Client: The target is ubiquitin-related modifier 1 from Kickxellaceae.

Target sequence: MSKLAVTLRFVSGAELLIKDEFRAQSNKKSGDLEFKHEVPAGTEEAPLRMKELIEHVRDNLVKGDKDQFYKDGKLRPGILVIINGSDWEVEDGPEYKVQADDVIEFISTLHGG

Starting minibinder: SLEEEMEEFLEKPKKRHFPMIARMYGVDEEEVEEVFEKHKPDFARYVEENGGDFQMAWIPLLRKIFADLKARQ

Co-folded model of the target and the binder:
């Protein structure tokens, strides 16, 4: 099965959702997480889109209650997605076709309270 | 006043997010502050649109900052 490599960043609190084992893969010792990650590339009939990438992250990288990250086609309110510096809302959002070496940032805007 | 409450609220998300924004777009925090000040007048409208919820209103303001900085590249 072919793989597609992307750079994942989890910033401003989003890193707290991520399993501790991914800290060792990050180029940051603490705080924000940033690491290269390989995901299934999909097929021509079912290409890898951002919604599938997000499901992969939820199922494989998120610790604890995975529905606190992504459920029923929606990210947790207050998690923003930036693709190569662009807000995914100005791209195709969940339907964006992921490209090799994309830099995908998950940003938390809400503080626990 | 509402204006004072908004300014007081905004100090914390600015401190949390300005360093990340500066890194993301390769600019210093002074430029992030300039862009924030440009779009800050819209925050009251976002608060009203979000039922008075300052935390939810920060999201559209942050999106405007991202869009402005991206467009400058």
């Amino acid at each position: 099965m072919s793989k597609l490599a992307v750079t994942l960043r989890f910033v401003s609190g989003a890193e707290l959702l991520i399993k501790d084992e991914f800290r060792a893969q990050s180029n940051k010792k603490s705080g924000d997480l940033e690491f290269k990650h390989e995901v299934p590339a999909g097929t021509e009939e079912a290409p890898l889109r951002m919604k599938e990438l997000i499901e992969h992250v939820r199922d494989n990288l998120v610790k604890g209650d995975k529905d606190q990250f992504y459920k029923d086609g929606k990210l947790r309110p207050g998690i923003l997605v930036i693709i190569n510096g662009s807000d995914w809302e100005v791209e195709d959002g969940p339907e964006y076709k992921v490209q090799a070496d994309d830099v995908i940032e998950f940003i938390s805007t809400l503080h626990g309270g | 006043s509402l204006e004072e409450e908004m300014e007081e609220f905004l100090e914390k998300p600015k401190k949390r997010h300005f360093p990340m924004i500066a890194r993301m777009y390769g600019v210093d925090e002074e430029e992030v502050e300039e862009v924030f000040e440009k779009h800050k007048p819209d925050f009251a409208r976002y608060v009203e649109e979000n039922g008075g919820d300052f935390q939810m209103a920060w999201i559209p303001l942050l999106r405007k900052i991202f869009a402005d900085l991206k467009a400058r590249q």

Consultant: Every structure and binding effect discussed here is computed, not measured.

Client: If the binder has serine in place of Arg16, valine in place of Met20, lysine in place of Arg23 and serine in place of Lys70, does binding stay the same?

Consultant: No, predicted binding drops sharply. Originally, Arg16 touches target His111, Met20 meets target Val11 and Ile107, Arg23 pairs with target Glu105, and Lys70 hydrogen-bonds to the target's Asn84 backbone. The variant cannot be placed reliably, so no single substitution takes the blame, and the start remains the incumbent.

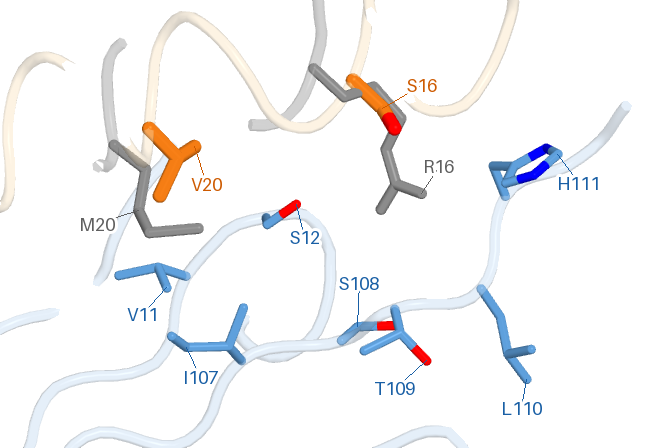
Serine 16 and valine 20 near target Val11, Ile107 and His111, with old side chains gray, new ones orange and target residues blue. Each close-up shows one of several predicted models, with close polar atoms joined by dashes; the discussion ignores those that don't recur across predictions.

Client: Say we engineer leucine in place of Arg16 and arginine in place of Gln55. Gain, loss or no real change?

Consultant: A predicted loss. Arg55 hydrogen-bonds to the target's His111 backbone, which glutamine only grazed, but Leu16 gives up contact with that histidine. The new bond apparently doesn't compensate.

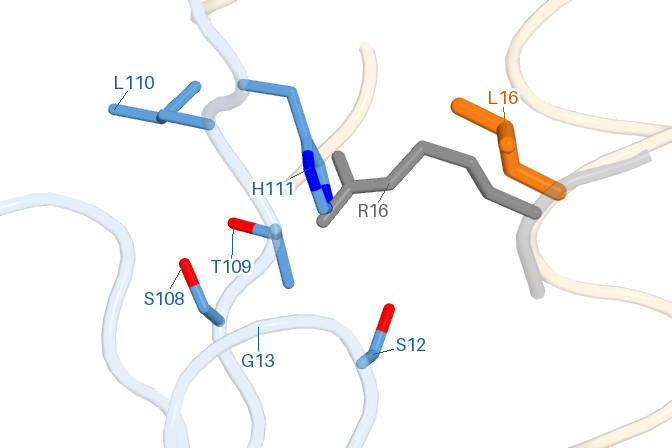
Leucine 16 near target Ser12 and His111.

Client: Do isoleucine in place of Met24 and asparagine in place of Arg63 compromise recognition?

Consultant: Yes, severely in the prediction, with no dependable complex. Met24 lies against target Ile82 and Glu105, while Arg63 forms salt bridges with target Asp87 and Glu89. Neutral asparagine cannot replace those, though isoleucine may also hurt.

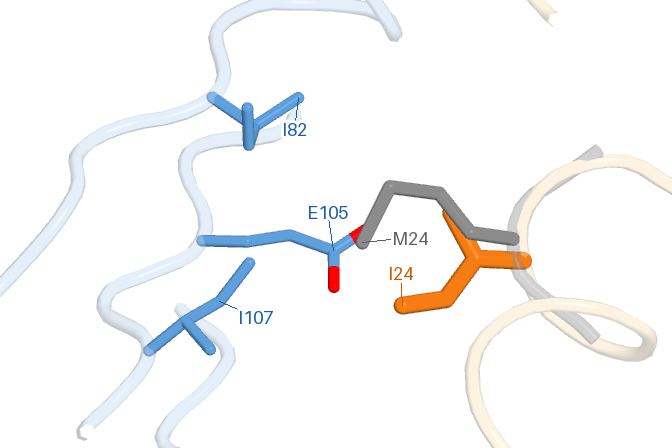
Isoleucine 24, laid onto the earlier pose, with target Ile82, Glu105 and Ile107.

Client: What happens with glutamine in place of Lys12, glutamate in place of Pro13, phenylalanine in place of His17 and arginine in place of His39?

Consultant: Predicted binding improves, making this the incumbent. Phe17 loses histidine's hydrogen bond to the target's Ser108 backbone but stays against target Thr109. The other new residues make no lasting contact. Binder Met24 gains target Ile107, and Arg23 switches from target Glu105 to Asp32. Removing proline may steady the first helix, but no substitution is isolated.

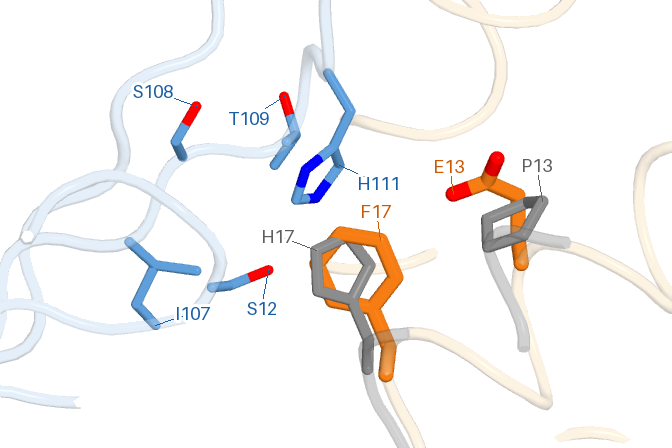
Phenylalanine 17 and glutamate 13 near target Thr109 and His111.

Client: Could glutamine in place of Phe17, tryptophan in place of Arg23, phenylalanine in place of Leu62 and leucine in place of Phe66 weaken the interaction?

Consultant: Yes, it is expected to weaken. Gln17 trades target Thr109 for a hydrogen bond to Ser12. Trp23 spreads over target Arg9 and Val11 but forfeits the Asp32 salt bridge. Phe62 reaches target Ile107, which Leu66 and Met20 lose. The added aromatic contact seemingly fails to repay these losses.

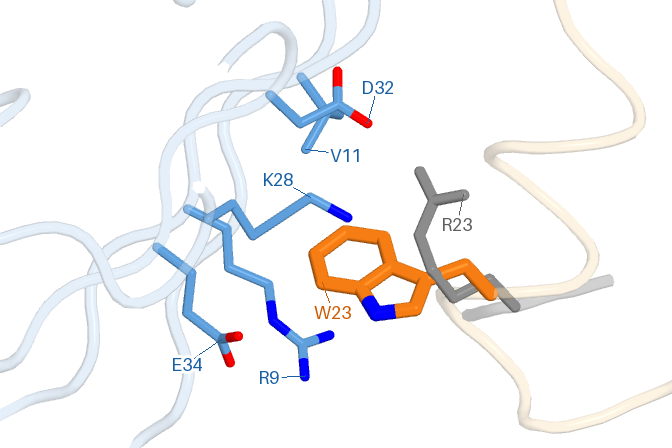
Tryptophan 23 among target Arg9, Val11, Lys28, Asp32 and Glu34.

Client: If tyrosine in place of Arg16, histidine in place of Phe17, glutamate in place of Arg23 and glutamate in place of Phe66 are the only differences, does binding hold?

Consultant: No, predicted binding falls steeply, and the placement is uncertain. Glu23 would face target Asp32 with like charge, and Glu66 would put a charge where phenylalanine covers target Ile82 and Ile107. Either could be costly.

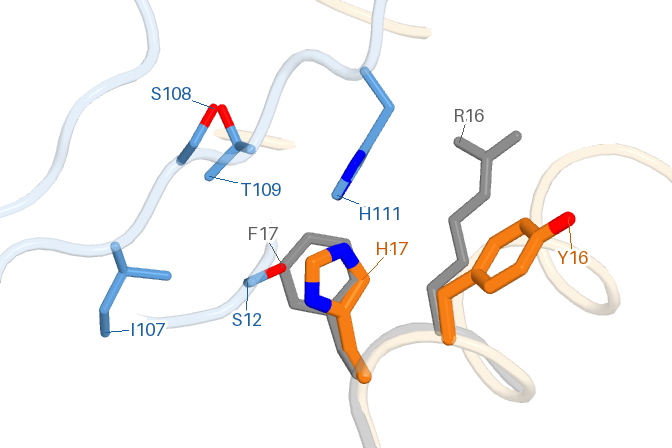
Tyrosine 16 and histidine 17, laid onto the earlier pose, near target Thr109 and His111.

Client: Say we introduce threonine in place of Arg16, glutamate in place of Phe17, phenylalanine in place of Tyr25 and glutamate in place of Lys70. Which way does binding go?

Consultant: Far down, by prediction, with no trustworthy pose. Tyr25 and Lys70 hydrogen-bond to the target backbone at Gly85 and Asn84 respectively, and neither replacement side chain can normally donate such a bond. The incumbent's contacts with target Thr109 and His111 are also at risk.

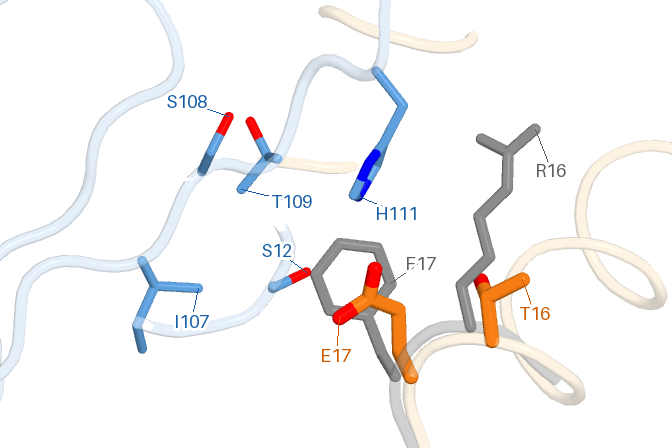
Glutamate 17 and threonine 16, laid onto the earlier pose, near target Thr109 and His111.

Client: Do phenylalanine in place of Tyr25 and lysine in place of Arg63 impair recognition?

Consultant: Yes, predicted recognition suffers. Without the hydroxyl, Phe25 loses the hydrogen bond and only brushes target Gly85. Lys63 keeps the salt bridges to target Asp87 and Glu89 but leaves Leu80, and binder Met24 slips off target Ile82. Preserving the ring and the charge appears insufficient.

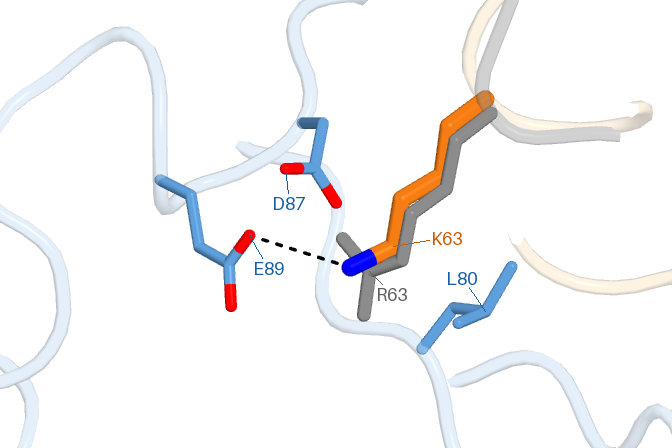
Lysine 63 with target Leu80, Asp87 and Glu89.

Client: What becomes of binding with glutamate in place of Tyr25, histidine in place of Gln55, lysine in place of Arg63 and methionine in place of Lys70?

Consultant: It deteriorates greatly in the model, which finds no convincing arrangement. Gln55's contact with target Leu110 may suffer, and the side chains bonding to the target's Asn84 and Gly85 backbone again disappear together, plausibly releasing that loop.

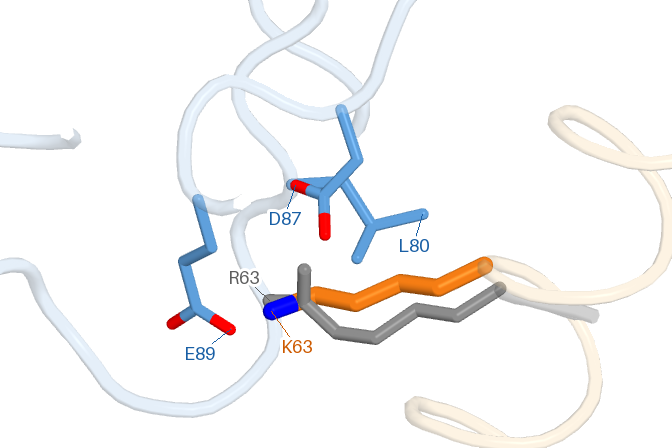
Lysine 63 near target Leu80, Asp87 and Glu89.

Client: Could histidine in place of Arg16 and valine in place of Met20 loosen the interaction?

Consultant: Unlikely; it is predicted to strengthen, and this becomes the incumbent. His16 keeps contact with target His111 and adds a hydrogen bond to Ser12. Val20 leaves target Val11 and Ile107 for Ser12, while binder Phe17 gains target His111. Smaller side chains may let this part of the helix settle better, although Met24 loses some contact. Valine also appeared in the first step, so its effect may depend on its company.

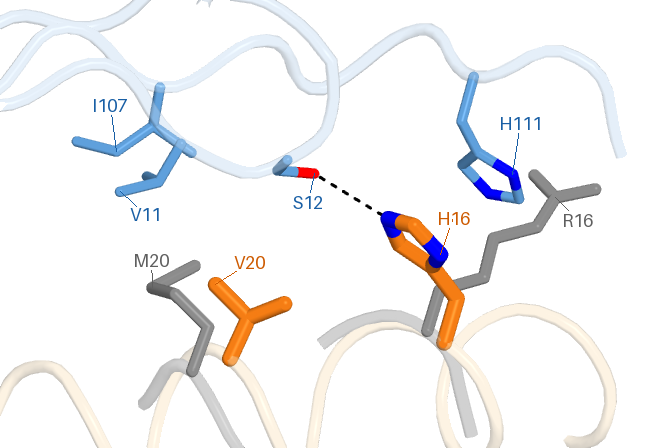
Histidine 16 and valine 20 with target Val11, Ser12, Ile107 and His111.

Client: With arginine in place of His16, valine in place of Phe18, valine in place of Glu31 and arginine in place of Lys40, is binding unchanged?

Consultant: No, computed binding decreases. Arg16 hydrogen-bonds to the target backbone at Ser12, Ser108 and Leu110, but binder Phe17 loses target Thr109 and His111. The other substitutions lie outside the interface and could affect the fold. Extra hydrogen bonds don't guarantee a gain.

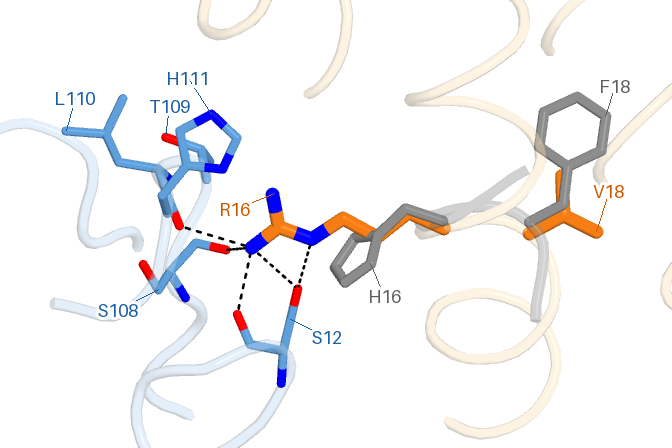
Arginine 16 and valine 18, with target Ser12, Ser108, Leu110 and His111.

Client: Say the binder takes aspartate in place of Met24 and threonine in place of Lys70. Gain, loss or neither?

Consultant: A large predicted loss. Asp24 pairs with target Arg9 but abandons Ile107 and sits near the like-charged Glu105. Thr70 loses the bond to target Asn84, and binder Tyr25 loses its bond to target Gly85. The new salt bridge looks like a poor trade.

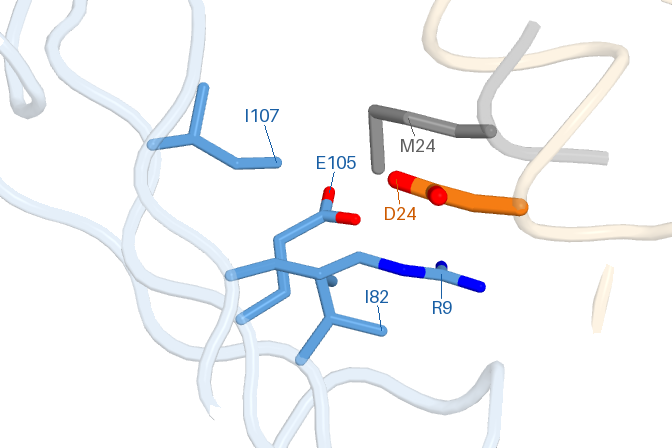
Aspartate 24 with target Arg9, Ile82, Glu105 and Ile107.

Client: Do tyrosine in place of Arg23 and tyrosine in place of Leu62 harm recognition?

Consultant: Yes, heavily, according to the prediction. Tyr23 exchanges the salt bridge with target Asp32 for contact with Arg9 and a hydrogen bond to Lys28. Tyr62 adds target Leu80, but binder Glu13 and Val20 lose target His111 and Ser12. The rings may shift the binder, though the contacts don't fully explain so large a drop.

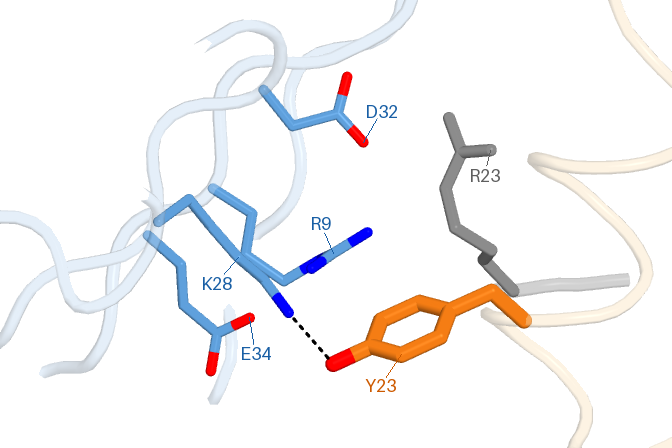
Tyrosine 23 with target Arg9, Lys28, Asp32 and Glu34.

Client: What follows from leucine in place of Ile21 and alanine in place of Pro60?

Consultant: Modelled binding improves, and this is the new incumbent. Neither position steadily touches the target, before or after. Binder Ile59 gains target Leu80, while Arg63 loses it and Leu62 eases off target Thr109. That hardly explains the gain; both new residues favor helices, so the benefit may be structural.

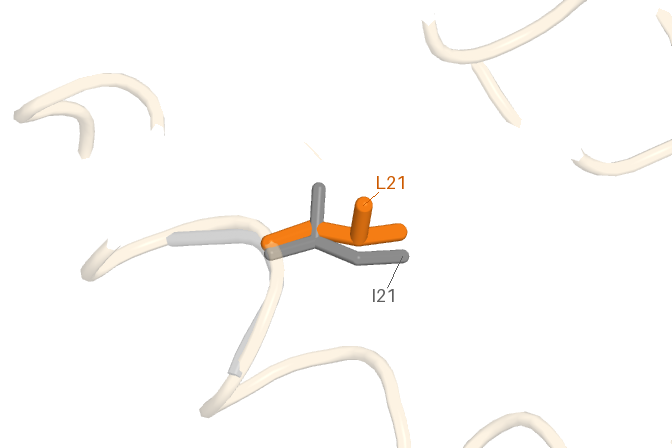
Leucine 21, with no target residue close enough to draw.

Client: Could tyrosine in place of Leu62 and alanine in place of Lys70 weaken binding?

Consultant: Yes, a major weakening is expected, with no reliable pose. Leu62 only skims target Leu80 and Thr109, and alanine cannot replace lysine's bond to target Asn84. Tyr62 has now featured in two steep declines, though never alone.

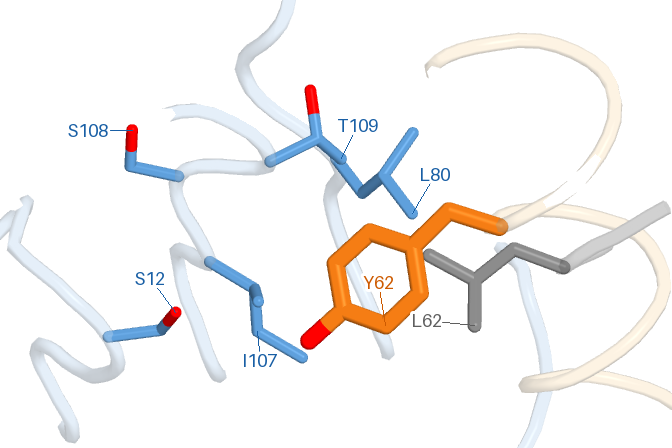
Tyrosine 62 near target Leu80, Ile107 and Thr109.

Client: If the binder carries proline in place of Glu13, phenylalanine in place of His16, alanine in place of Val20 and aspartate in place of Met24, does binding stay level?

Consultant: No, predicted binding plunges, and the complex is unresolved. In the incumbent, Glu13 hydrogen-bonds to target His111 and His16 to target Ser12; neither replacement can do that. Asp24 again puts a charge where methionine meets target Glu105 and Ile107.

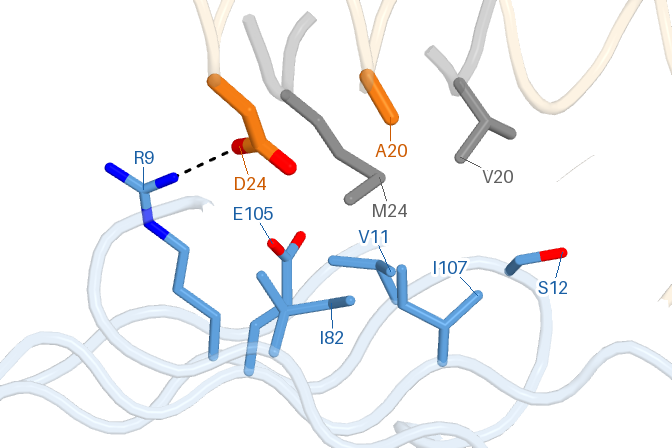
Aspartate 24 and alanine 20 near target Ser12, Glu105 and Ile107.

Client: Say we build in histidine in place of Phe17, glutamate in place of Gln55, lysine in place of Leu62 and aspartate in place of Lys70. Better, worse or similar?

Consultant: Much worse, in a prediction that yields no credible pose. Gln55 now hydrogen-bonds to the target's Thr109 backbone. Acids at 55 and 70 would be poor partners for backbone carbonyls, and Lys62 brings charge near target Leu80. Their shares cannot be separated from histidine's.

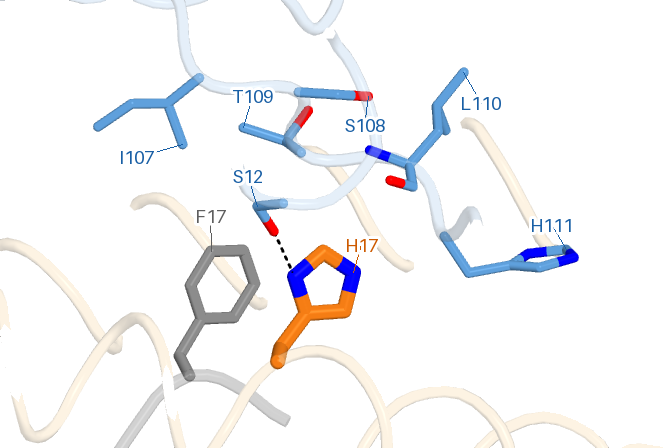
Histidine 17 near target Thr109 and His111.

Client: Do arginine in place of Phe17 and alanine in place of Ile59 compromise recognition?

Consultant: Yes, predicted recognition is badly compromised, and the binder's position is unclear. Phe17 rests against target Thr109 and His111, and Ile59 against target Leu80 and Thr109. Changing both probably strips nonpolar cover from that threonine.

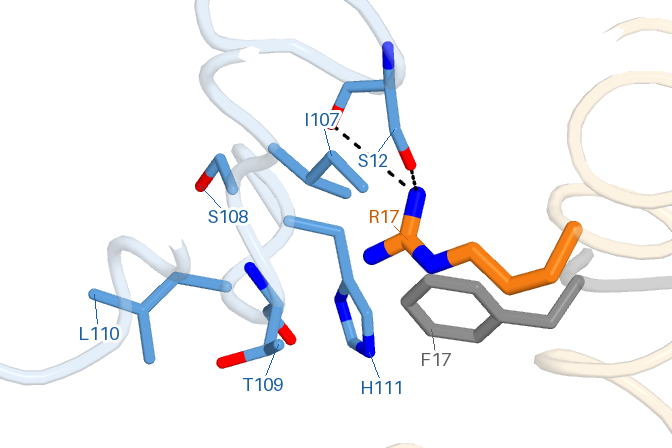
Arginine 17 near target Thr109 and His111.

Client: Which design is best overall?

Consultant: The incumbent from the Leu21 and Ala60 step, which also carries Gln12, Glu13, His16, Phe17, Val20 and Arg39. It is predicted to bind far better than the start, with a confidently modelled interface.

Final sequence: SLEEEMEEFLEQEKKHFFPVLARMYGVDEEEVEEVFEKRKPDFARYVEENGGDFQMAWIALLRKIFADLKARQ

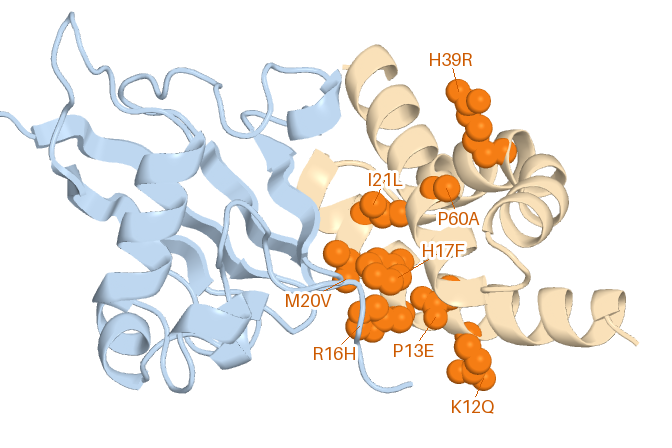
The whole final complex, with the target pale blue, the binder pale orange and side chains that differ from the start as orange spheres.

Client: What does this target want from a binder?

Consultant: The predictions favor nonpolar Met24, Ile59 and Phe66 over the target's Leu80, Ile82 and Ile107, and Phe17 against its Thr109 and His111. Around these they favor hydrogen bonds: Tyr25 and Lys70 to the backbone at target Gly85 and Asn84, Gln55 to target Thr109, His16 to target Ser12, and Glu13 to target His111. Arginines at 23 and 63 suit target Asp32 and Asp87. Compact Val20 fits beside target Ser12, and helix-friendly residues at 13 and 60 accompany gains.

They disfavor acids at 24 and 66, aromatic rings at 23 and 62, and replacing Tyr25, Arg63 or Lys70. Every step changes several residues together, so each preference is an inference.